The target was the Holliday junction resolvase from Companilactobacillus, or possibly one domain of it: MFLKMTIEGEPVAAQRPRITRRGTYTPPKYAEYKKNIEEQYRKEFNNEQLFERGEPLKVELHFYRSIQKSISNKEHERRASHEVKPAIKSDLDNYIKSVFDGLKCAWFDDGQIVEINATKDYDEQPRVEVTIEKINS

The starting binder was a nanobody, numbered sequentially along its chain: QVQLQESGGGLVQAGGSLRLSCAGSGRDFDADYMAWFRQAPGKEREFVSSINLGSGAEVYRDSVKGRFTIARDNAANAVYLQMNSLKPEDTAVYYCAAGKAFGPYTYWGQGTQVTVSS

The predicted pose of the binder on its target:
């Protein structure tokens, strides 16, 4: 199987659990993001198991972060056309981890993922474009 | 009453292209996803591709990935299947289907013949 989906909204980077006197917890924004990704996947693909145990998978992730509002119209256009890249926080690897944590229901084991292609850009419509495919071996 | 009508089938040489169309009609057309299935003579009907009408999420069987593209036009209550790099193995009757999330495919078209010659 090969699928495409779009996660609408501002990408949220993975955050480390916080240690407090009462224990360890995951920050609420990240916890909600992961939960929403899982719920979206299950709804959009009818809660079906599209990928089997042991199948090698390729994942493509294209992250689009929002464009800052407090910049000139000229700079806004350069970012909207992908001429300027977001060489800023958040780190791309933390973006990838957040989406993978939300998509764990799509596969049996993270070890099935043998290839990742990922990008980070500005865009007027913040989102993550996702492709998951079985690689024929 | 909901009706699905396929079009765009025909005879094509291997390596060629076809574009199938499926138009949904009826005032009560209420579907969450639409799909293409195909059935060759003597074989079971098989899933080809689907699209979620709300989100645009797409699914493809392995044998058609990179060659077939599903698209939606919600204003026209239609979906399309662009079929490129066609092979004789793609020869089948192609059916359009529609359904609600978490439900079966409730509505089916009558099918359109696709024949790919070598």
């Amino acid at each position: 199987m090969f699928l495409k989906m779009t996660i609408e909204g501002e990408p949220v980077a993975a955050q480390r659990p916080r240690i407090t006197r009462r224990g360890t917890y995951t920050p609420p924004k990240y916890a909600e993001y992961k939960k929403n990704i899982e719920e979206q996947y299950r709804k959009e693909f009818n809660n079906e198991q599209l990928f089997e145990r042991g199948e090698p998978l390729k994942v493509e992730l294209h992250f689009y972060r929002s464009i800052q509002k407090s910049i000139s119209n000229k700079e806004h256009e350069r970012r909207a056309s992908h001429e300027v890249k977001p060489a800023i926080k958040s780190d791309l690897d933390n973006y990838i981890k957040s989406v993978f944590d939300g998509l764990k229901c799509a596969w049996f084991d993270d070890g099935q993922i043998v290839e990742i292609n990922a990008t980070k850009d500005y865009d007027e419509q913040p989102r993550v474009e996702v492709t998951i495919e079985k690689i024929n071996s | 009453q909901v009706q699905l009508q396929e079009s765009g089938g025909g005879l094509v040489q291997a390596g060629g292209s076809l574009r199938l169309s499926c138009a949904g009609s009826g005032r009560d057309f209420d579907a969450d996803y639409m799909a293409w299935f195909r059935q060759a003579p003597g074989k079971e009907r098989e899933f080809v591709s689907s699209i979620n009408l709300g989100s645009g999420a797409e699914v493809y069987r392995d044998s058609v990935k990179g060659r077939f593209t599903i698209a939606r036009d919600n204003a026209a209550n239609a979906v399309y299947l662009q079929m490129n790099s066609l092979k004789p193995e793609d020869t089948a009757v192609y059916y359009c289907a529609a359904g609600k999330a978490f439900g079966p495919y409730t509505y089916w078209g009558q099918g359109t013949q696709v024949t790919v010659s070598s």

All structures were computed rather than measured, and each change in binding reflects how a predictive model judged that mutant's interface.

The first mutant, A57G in CDR2, was computed to be strongly unfavorable. In the starting design, A57 had rested against target residues M5, E44 and F45, whereas the glycine mutant could not be placed reliably. Removing the methyl group probably left a gap against this largely nonpolar patch and loosened the loop.

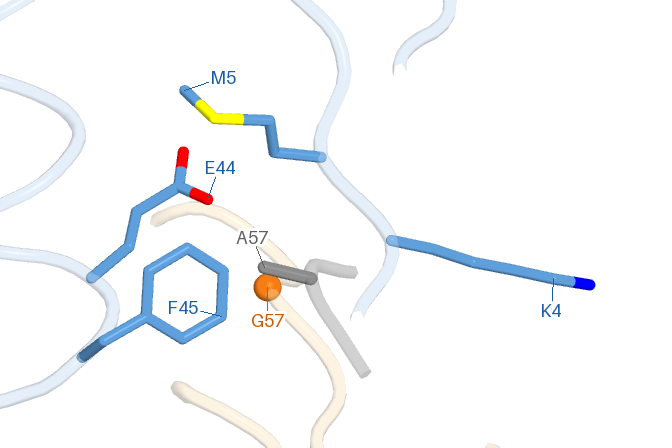
A57G is shown near target K4, M5, E44 and F45, with the old side chain in gray, the new one in orange and target residues in blue. Dashes in these pictures mark polar contacts in a single prediction; a bond that most other predictions lack is treated as absent in the text.

A101Y+F102Y, in CDR3, was computed to be unfavorable. A101 had only grazed target N46, while F102 had lain against target R42, K43, N46 and N47 and hydrogen-bonded to N46 through its backbone. No dependable binding mode emerged. Either the bulk at 101 or the hydroxyl at 102 could have interfered.

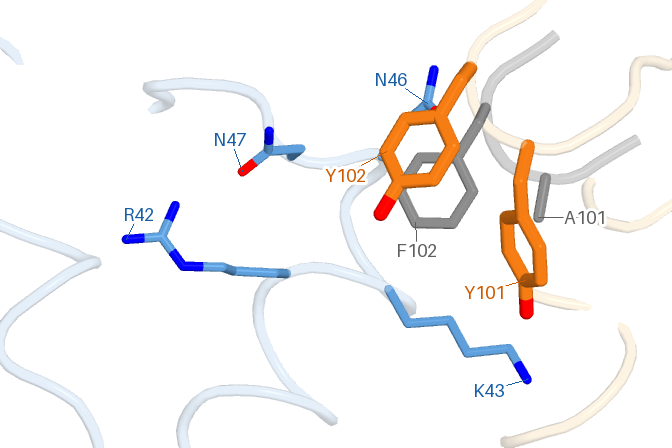
A101Y+F102Y is shown with target R42, K43, N46 and N47.

For V59M in CDR2, the computed effect was unfavorable. V59 had made hydrophobic contact with target F45 and L50, and with methionine the binder's placement became uncertain. Because both residues are nonpolar, the result suggested that valine's compact, branched shape mattered.

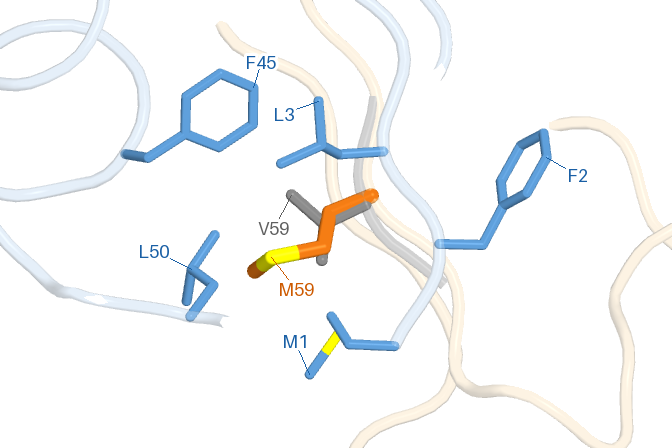
V59M is shown with target M1, F2, L3, F45 and L50.

S55T+F102M was computed to be highly unfavorable. S55 in CDR2 had touched and hydrogen-bonded to target E44, and F102 had covered the stretch around target N46. The mutant gave no trustworthy complex. Threonine preserved a hydroxyl, whereas methionine gave up the aromatic ring, making 102 the likelier cause, although the edits were not separated.

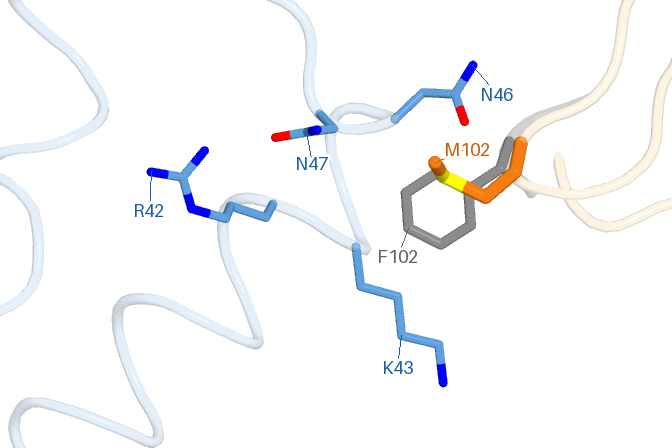
The F102M edit is shown with target R42, K43, N46 and N47.

Y33T in CDR1 was computed to be favorable and became the current lead. Y33 had leaned on target N46 and formed a hydrogen bond with it, while T33 made no consistent contact with the target. The contacts therefore did not explain the gain, though the smaller residue may have given neighboring loops room to settle.

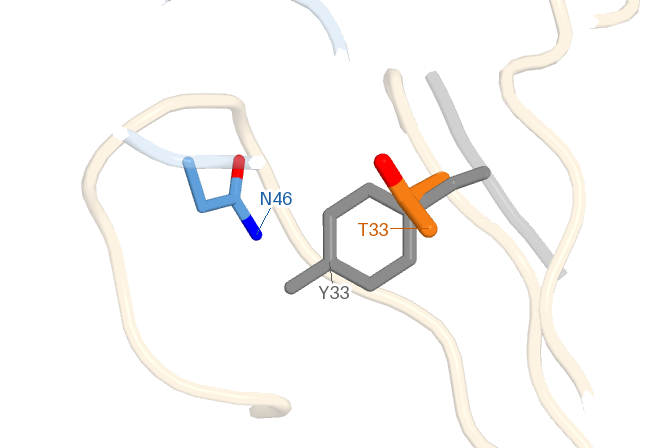
Y33T is shown with target N46.

On this new background, S55G was computed to be markedly unfavorable. Glycine removed the hydroxyl that had bonded to target E44, and no reliable arrangement of the chains was found. Losing a partner for the glutamate's carboxylate, together with added flexibility in CDR2, could account for the decline.

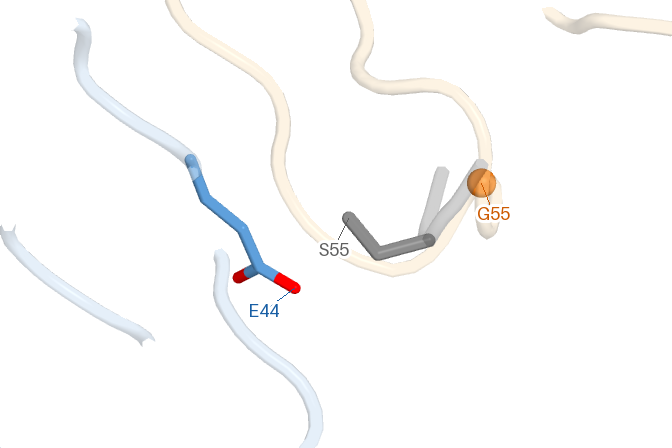
S55G is shown with target E44.

The computed effect of F102L was strongly unfavorable. Leucine kept the backbone hydrogen bond to target N46 and still touched N46 and N47, but it no longer reached target R42 or K43. Binder N52 also lost contact with target E44. Hydrophobicity alone seemed insufficient at 102, where the broad phenyl ring had covered more surface.

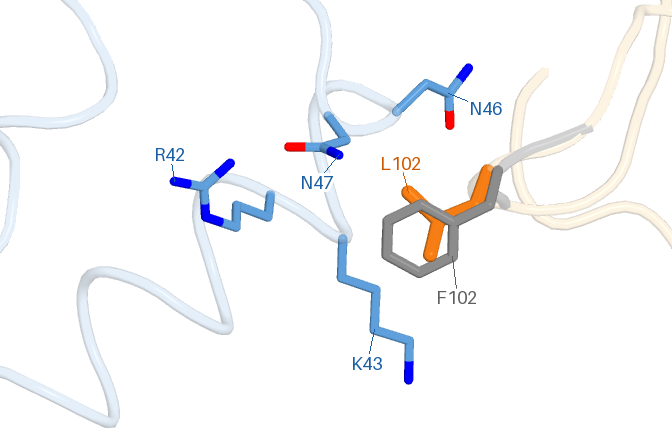
F102L is shown with target R42, K43, N46 and N47.

T33I+A57V was computed to be highly unfavorable. The binder adopted a different pose, in which I33, unlike T33, touched target N46. V57 left the site that alanine had occupied beside target M5, E44 and F45 and instead made a backbone hydrogen bond to N46. Either of the larger nonpolar side chains might have prompted the shift.

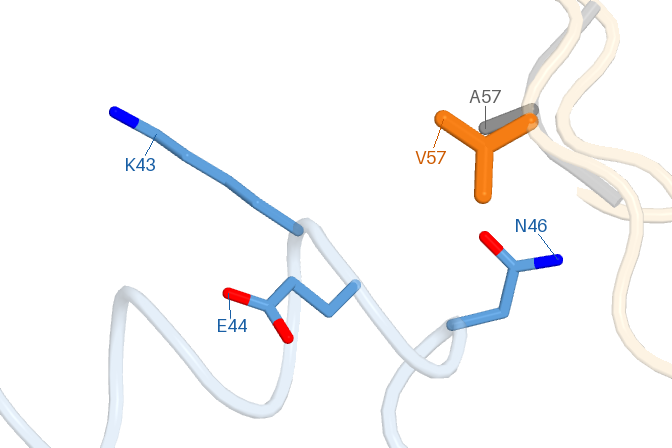
The A57V edit is shown with target K43, E44 and N46, with the old binder superimposed on the new pose.

P104D in CDR3 was computed to be favorable and joined Y33T in the current lead. P104 had made no stable target contact, and D104 only brushed target N46, but the surroundings changed. Binder A101 settled against N46, and F102 moved off target R42 and N46 to lie against F45, E48 and L50, keeping its backbone bond to N46. Framework residue K65 gained a hydrogen bond to the backbone of target K134. Releasing proline's constraint may have let CDR3 bring its ring onto a more hydrophobic surface.

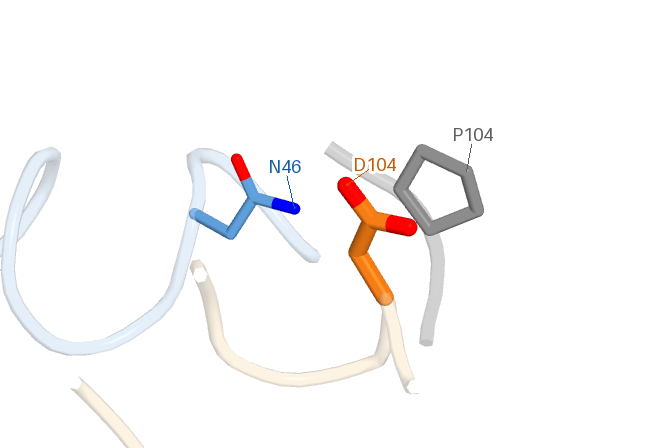
P104D is shown with target N46.

Relative to that lead, S55A+F102I was computed to be strongly unfavorable. A55 still touched target E44 but could not supply serine's hydrogen bond. I102 retained target F45, E48 and the backbone bond to N46, yet lost L50. Binder A57 gained a backbone bond to E44, while binder K65 lost its bond to target K134. The missing hydroxyl and the missing ring were both plausible causes.

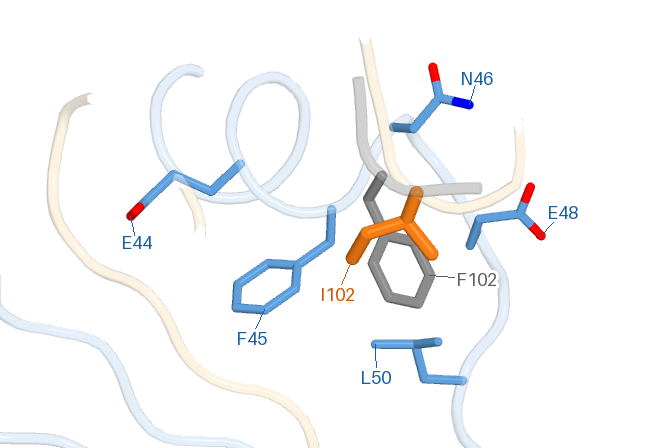
The F102I edit is shown with target E44, F45, N46, E48 and L50.

V59G had a large unfavorable computed effect. Valine had been seated against target F45, whereas glycine came only marginally into contact with target F2 and L3. Binder K65 moved closer to target E133 and gave up its bond to K134. Deleting the side chain probably left a hydrophobic gap beside F45.

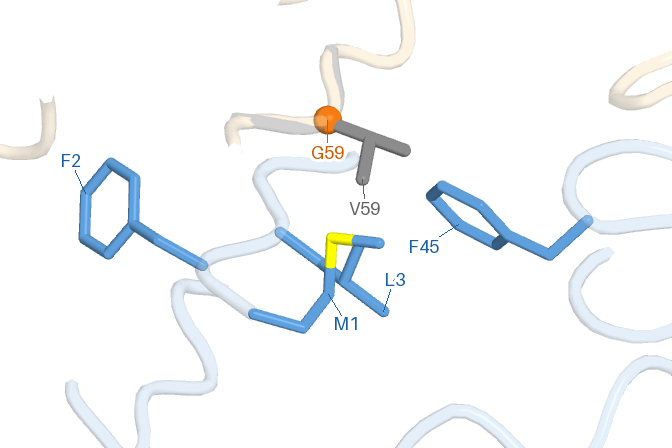
V59G is shown with target M1, F2, L3 and F45.

N52P in CDR2 was computed to be sharply unfavorable. N52 had touched target E44 only lightly in the current lead, yet the proline mutant had no well-defined position on the target. So small a contact hardly explained the loss. Proline may instead have distorted the loop carrying binder residues 55 and 57.

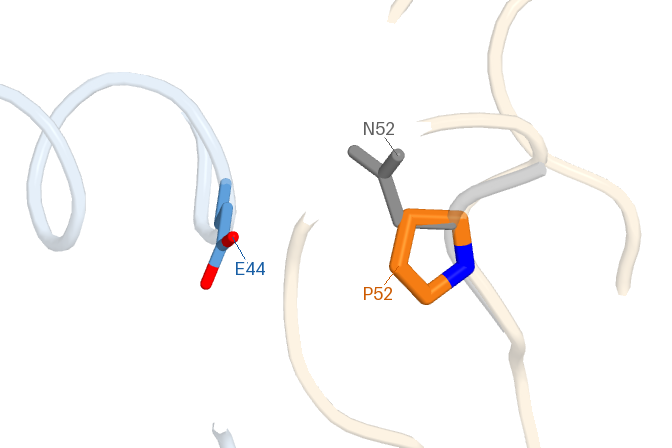
N52P is shown with target E44, with the mutant superimposed on the earlier design's pose.

For A57Y, the computed result was strongly unfavorable. Tyrosine kept alanine's contacts with target E44 and F45, reached M5 and Q40, and hydrogen-bonded to Q40. Binder N52 and the F102 backbone also formed hydrogen bonds with E44. However, binder S55 lost its close fit against E44, A101 left target N46, and K65 lost its bond to target K134. The large ring may have disturbed the surrounding fit, and the added contacts evidently did not compensate.

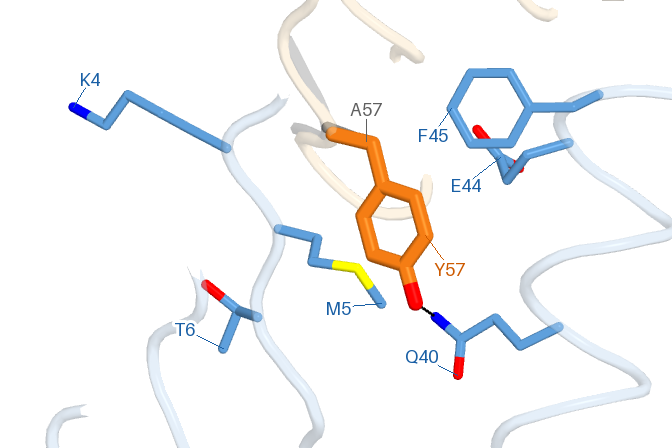
A57Y is shown with target K4, M5, T6, Q40, E44 and F45.

A57L+F102E was computed to be very unfavorable, and no credible complex was obtained. Leucine added bulk where alanine had fitted against target E44 and F45. Glutamate replaced the ring beside target F45 and L50 with a negative charge, close to the acidic E48. Crowding, charge repulsion or both could have been responsible.

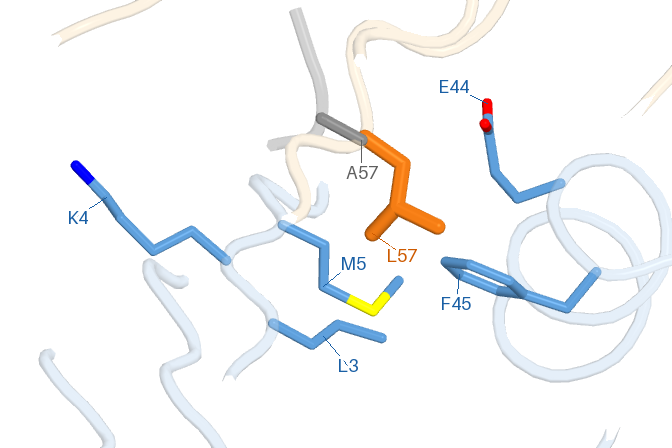
The A57L edit is shown with target L3, K4, M5, E44 and F45.

The computed effect of A101E was unfavorable. Glutamate maintained alanine's contact with target N46 and added a hydrogen bond to it, so the contacts offered no clear explanation. The cost of partly burying a charge near target E44 and E48 may have outweighed the new bond.

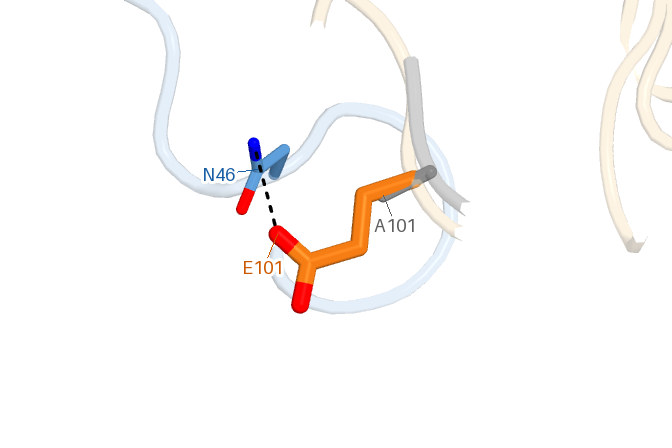
A101E is shown with target N46.

F102P was computed to be strongly unfavorable. Proline preserved the backbone bond to target N46 and touched F45 and N46, but lost phenylalanine's reach to target E48 and L50. Binder V59 picked up contact with L50, and binder K65 approached target E133 while losing its bond to K134. As with leucine, keeping the backbone bond apparently could not make up for the aromatic ring.

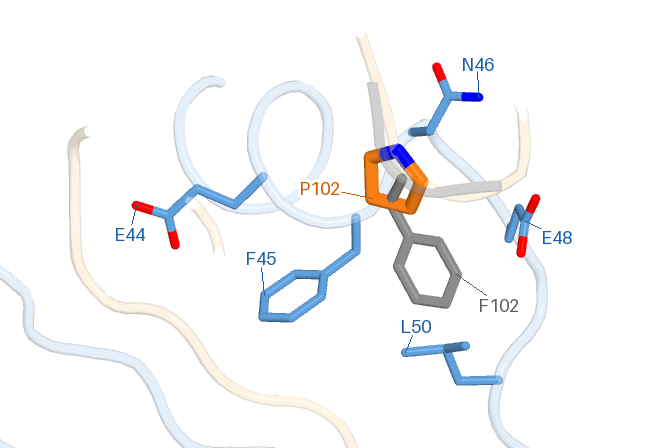
F102P is shown with target E44, F45, N46, E48 and L50.

V59N produced a large unfavorable change in computed binding. It put a polar amide where valine had met target F45, and the binder's location became ambiguous. Together with the methionine and glycine mutants, this suggested that position 59 needed both nonpolar character and a valine-like shape.

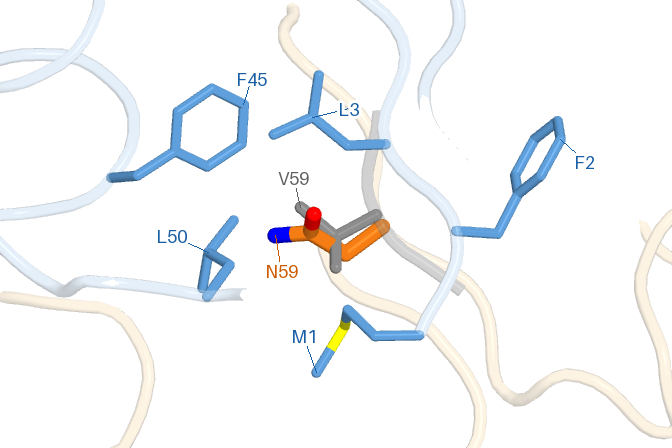
V59N is shown with target M1, F2, L3, F45 and L50.

S55T+A57T was computed to be favorable and became the current lead. T55 preserved serine's contact and hydrogen bond with target E44. T57 kept alanine's contacts with target E44 and F45, reached M5, and added its own hydrogen bond to E44. Binder N52 closed against E44, and the F102 backbone bonded to E44 in place of target N46. Binder A101 left N46, and K65 lost its bond to target K134. Small hydroxyl-bearing residues appeared well suited to a glutamate bordered by nonpolar surface, although neither edit was tested alone.

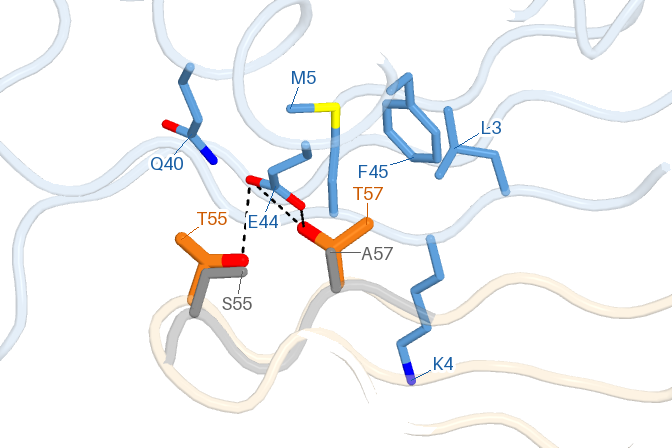
S55T+A57T is shown with target L3, K4, M5, Q40, E44 and F45.

The best design overall carried Y33T+S55T+A57T+P104D. It had a confidently modelled interface and was computed to be much more favorable than the starting nanobody.

Its sequence was: QVQLQESGGGLVQAGGSLRLSCAGSGRDFDADTMAWFRQAPGKEREFVSSINLGTGTEVYRDSVKGRFTIARDNAANAVYLQMNSLKPEDTAVYYCAAGKAFGDYTYWGQGTQVTVSS

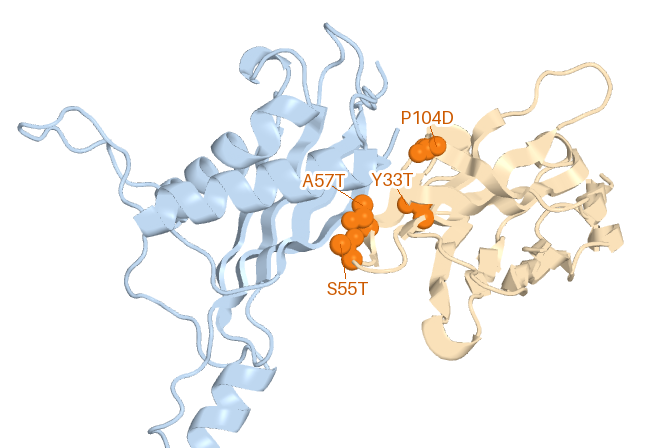
The final complex is shown with the target in pale blue, the binder in pale orange and the side chains that differ from the start as orange spheres.

The predictions favored a binder that engaged both the target's N-terminal strand and the helix bearing E44 and F45. Along the strand, binder E58 and Y60 paired backbone to backbone with target K4 and F2. Binder F47 and D62 met target M1, and binder K65 lay against target F2 and formed a salt bridge with E133. These binder positions were never varied, so their side-chain preferences remained untested.

At the helix, the predictions favored small hydroxyl-bearing residues at binder positions 55 and 57 to bond with target E44, supported by N52. They also favored compact, nonpolar valine at 59 against target F45, and phenylalanine at 102 spanning target F45, E48 and L50. At the margins, threonine was preferred to tyrosine at 33 and aspartate to proline at 104, probably for indirect reasons. The changes to avoid were glycine at 55, 57 or 59, proline at 52, bulky residues at 57, longer or polar residues at 59, glutamate at 101 and loss of the ring at 102. Extra hydrogen bonds did not by themselves improve predicted binding, which seemed to depend more on a close fit around target E44 and F45.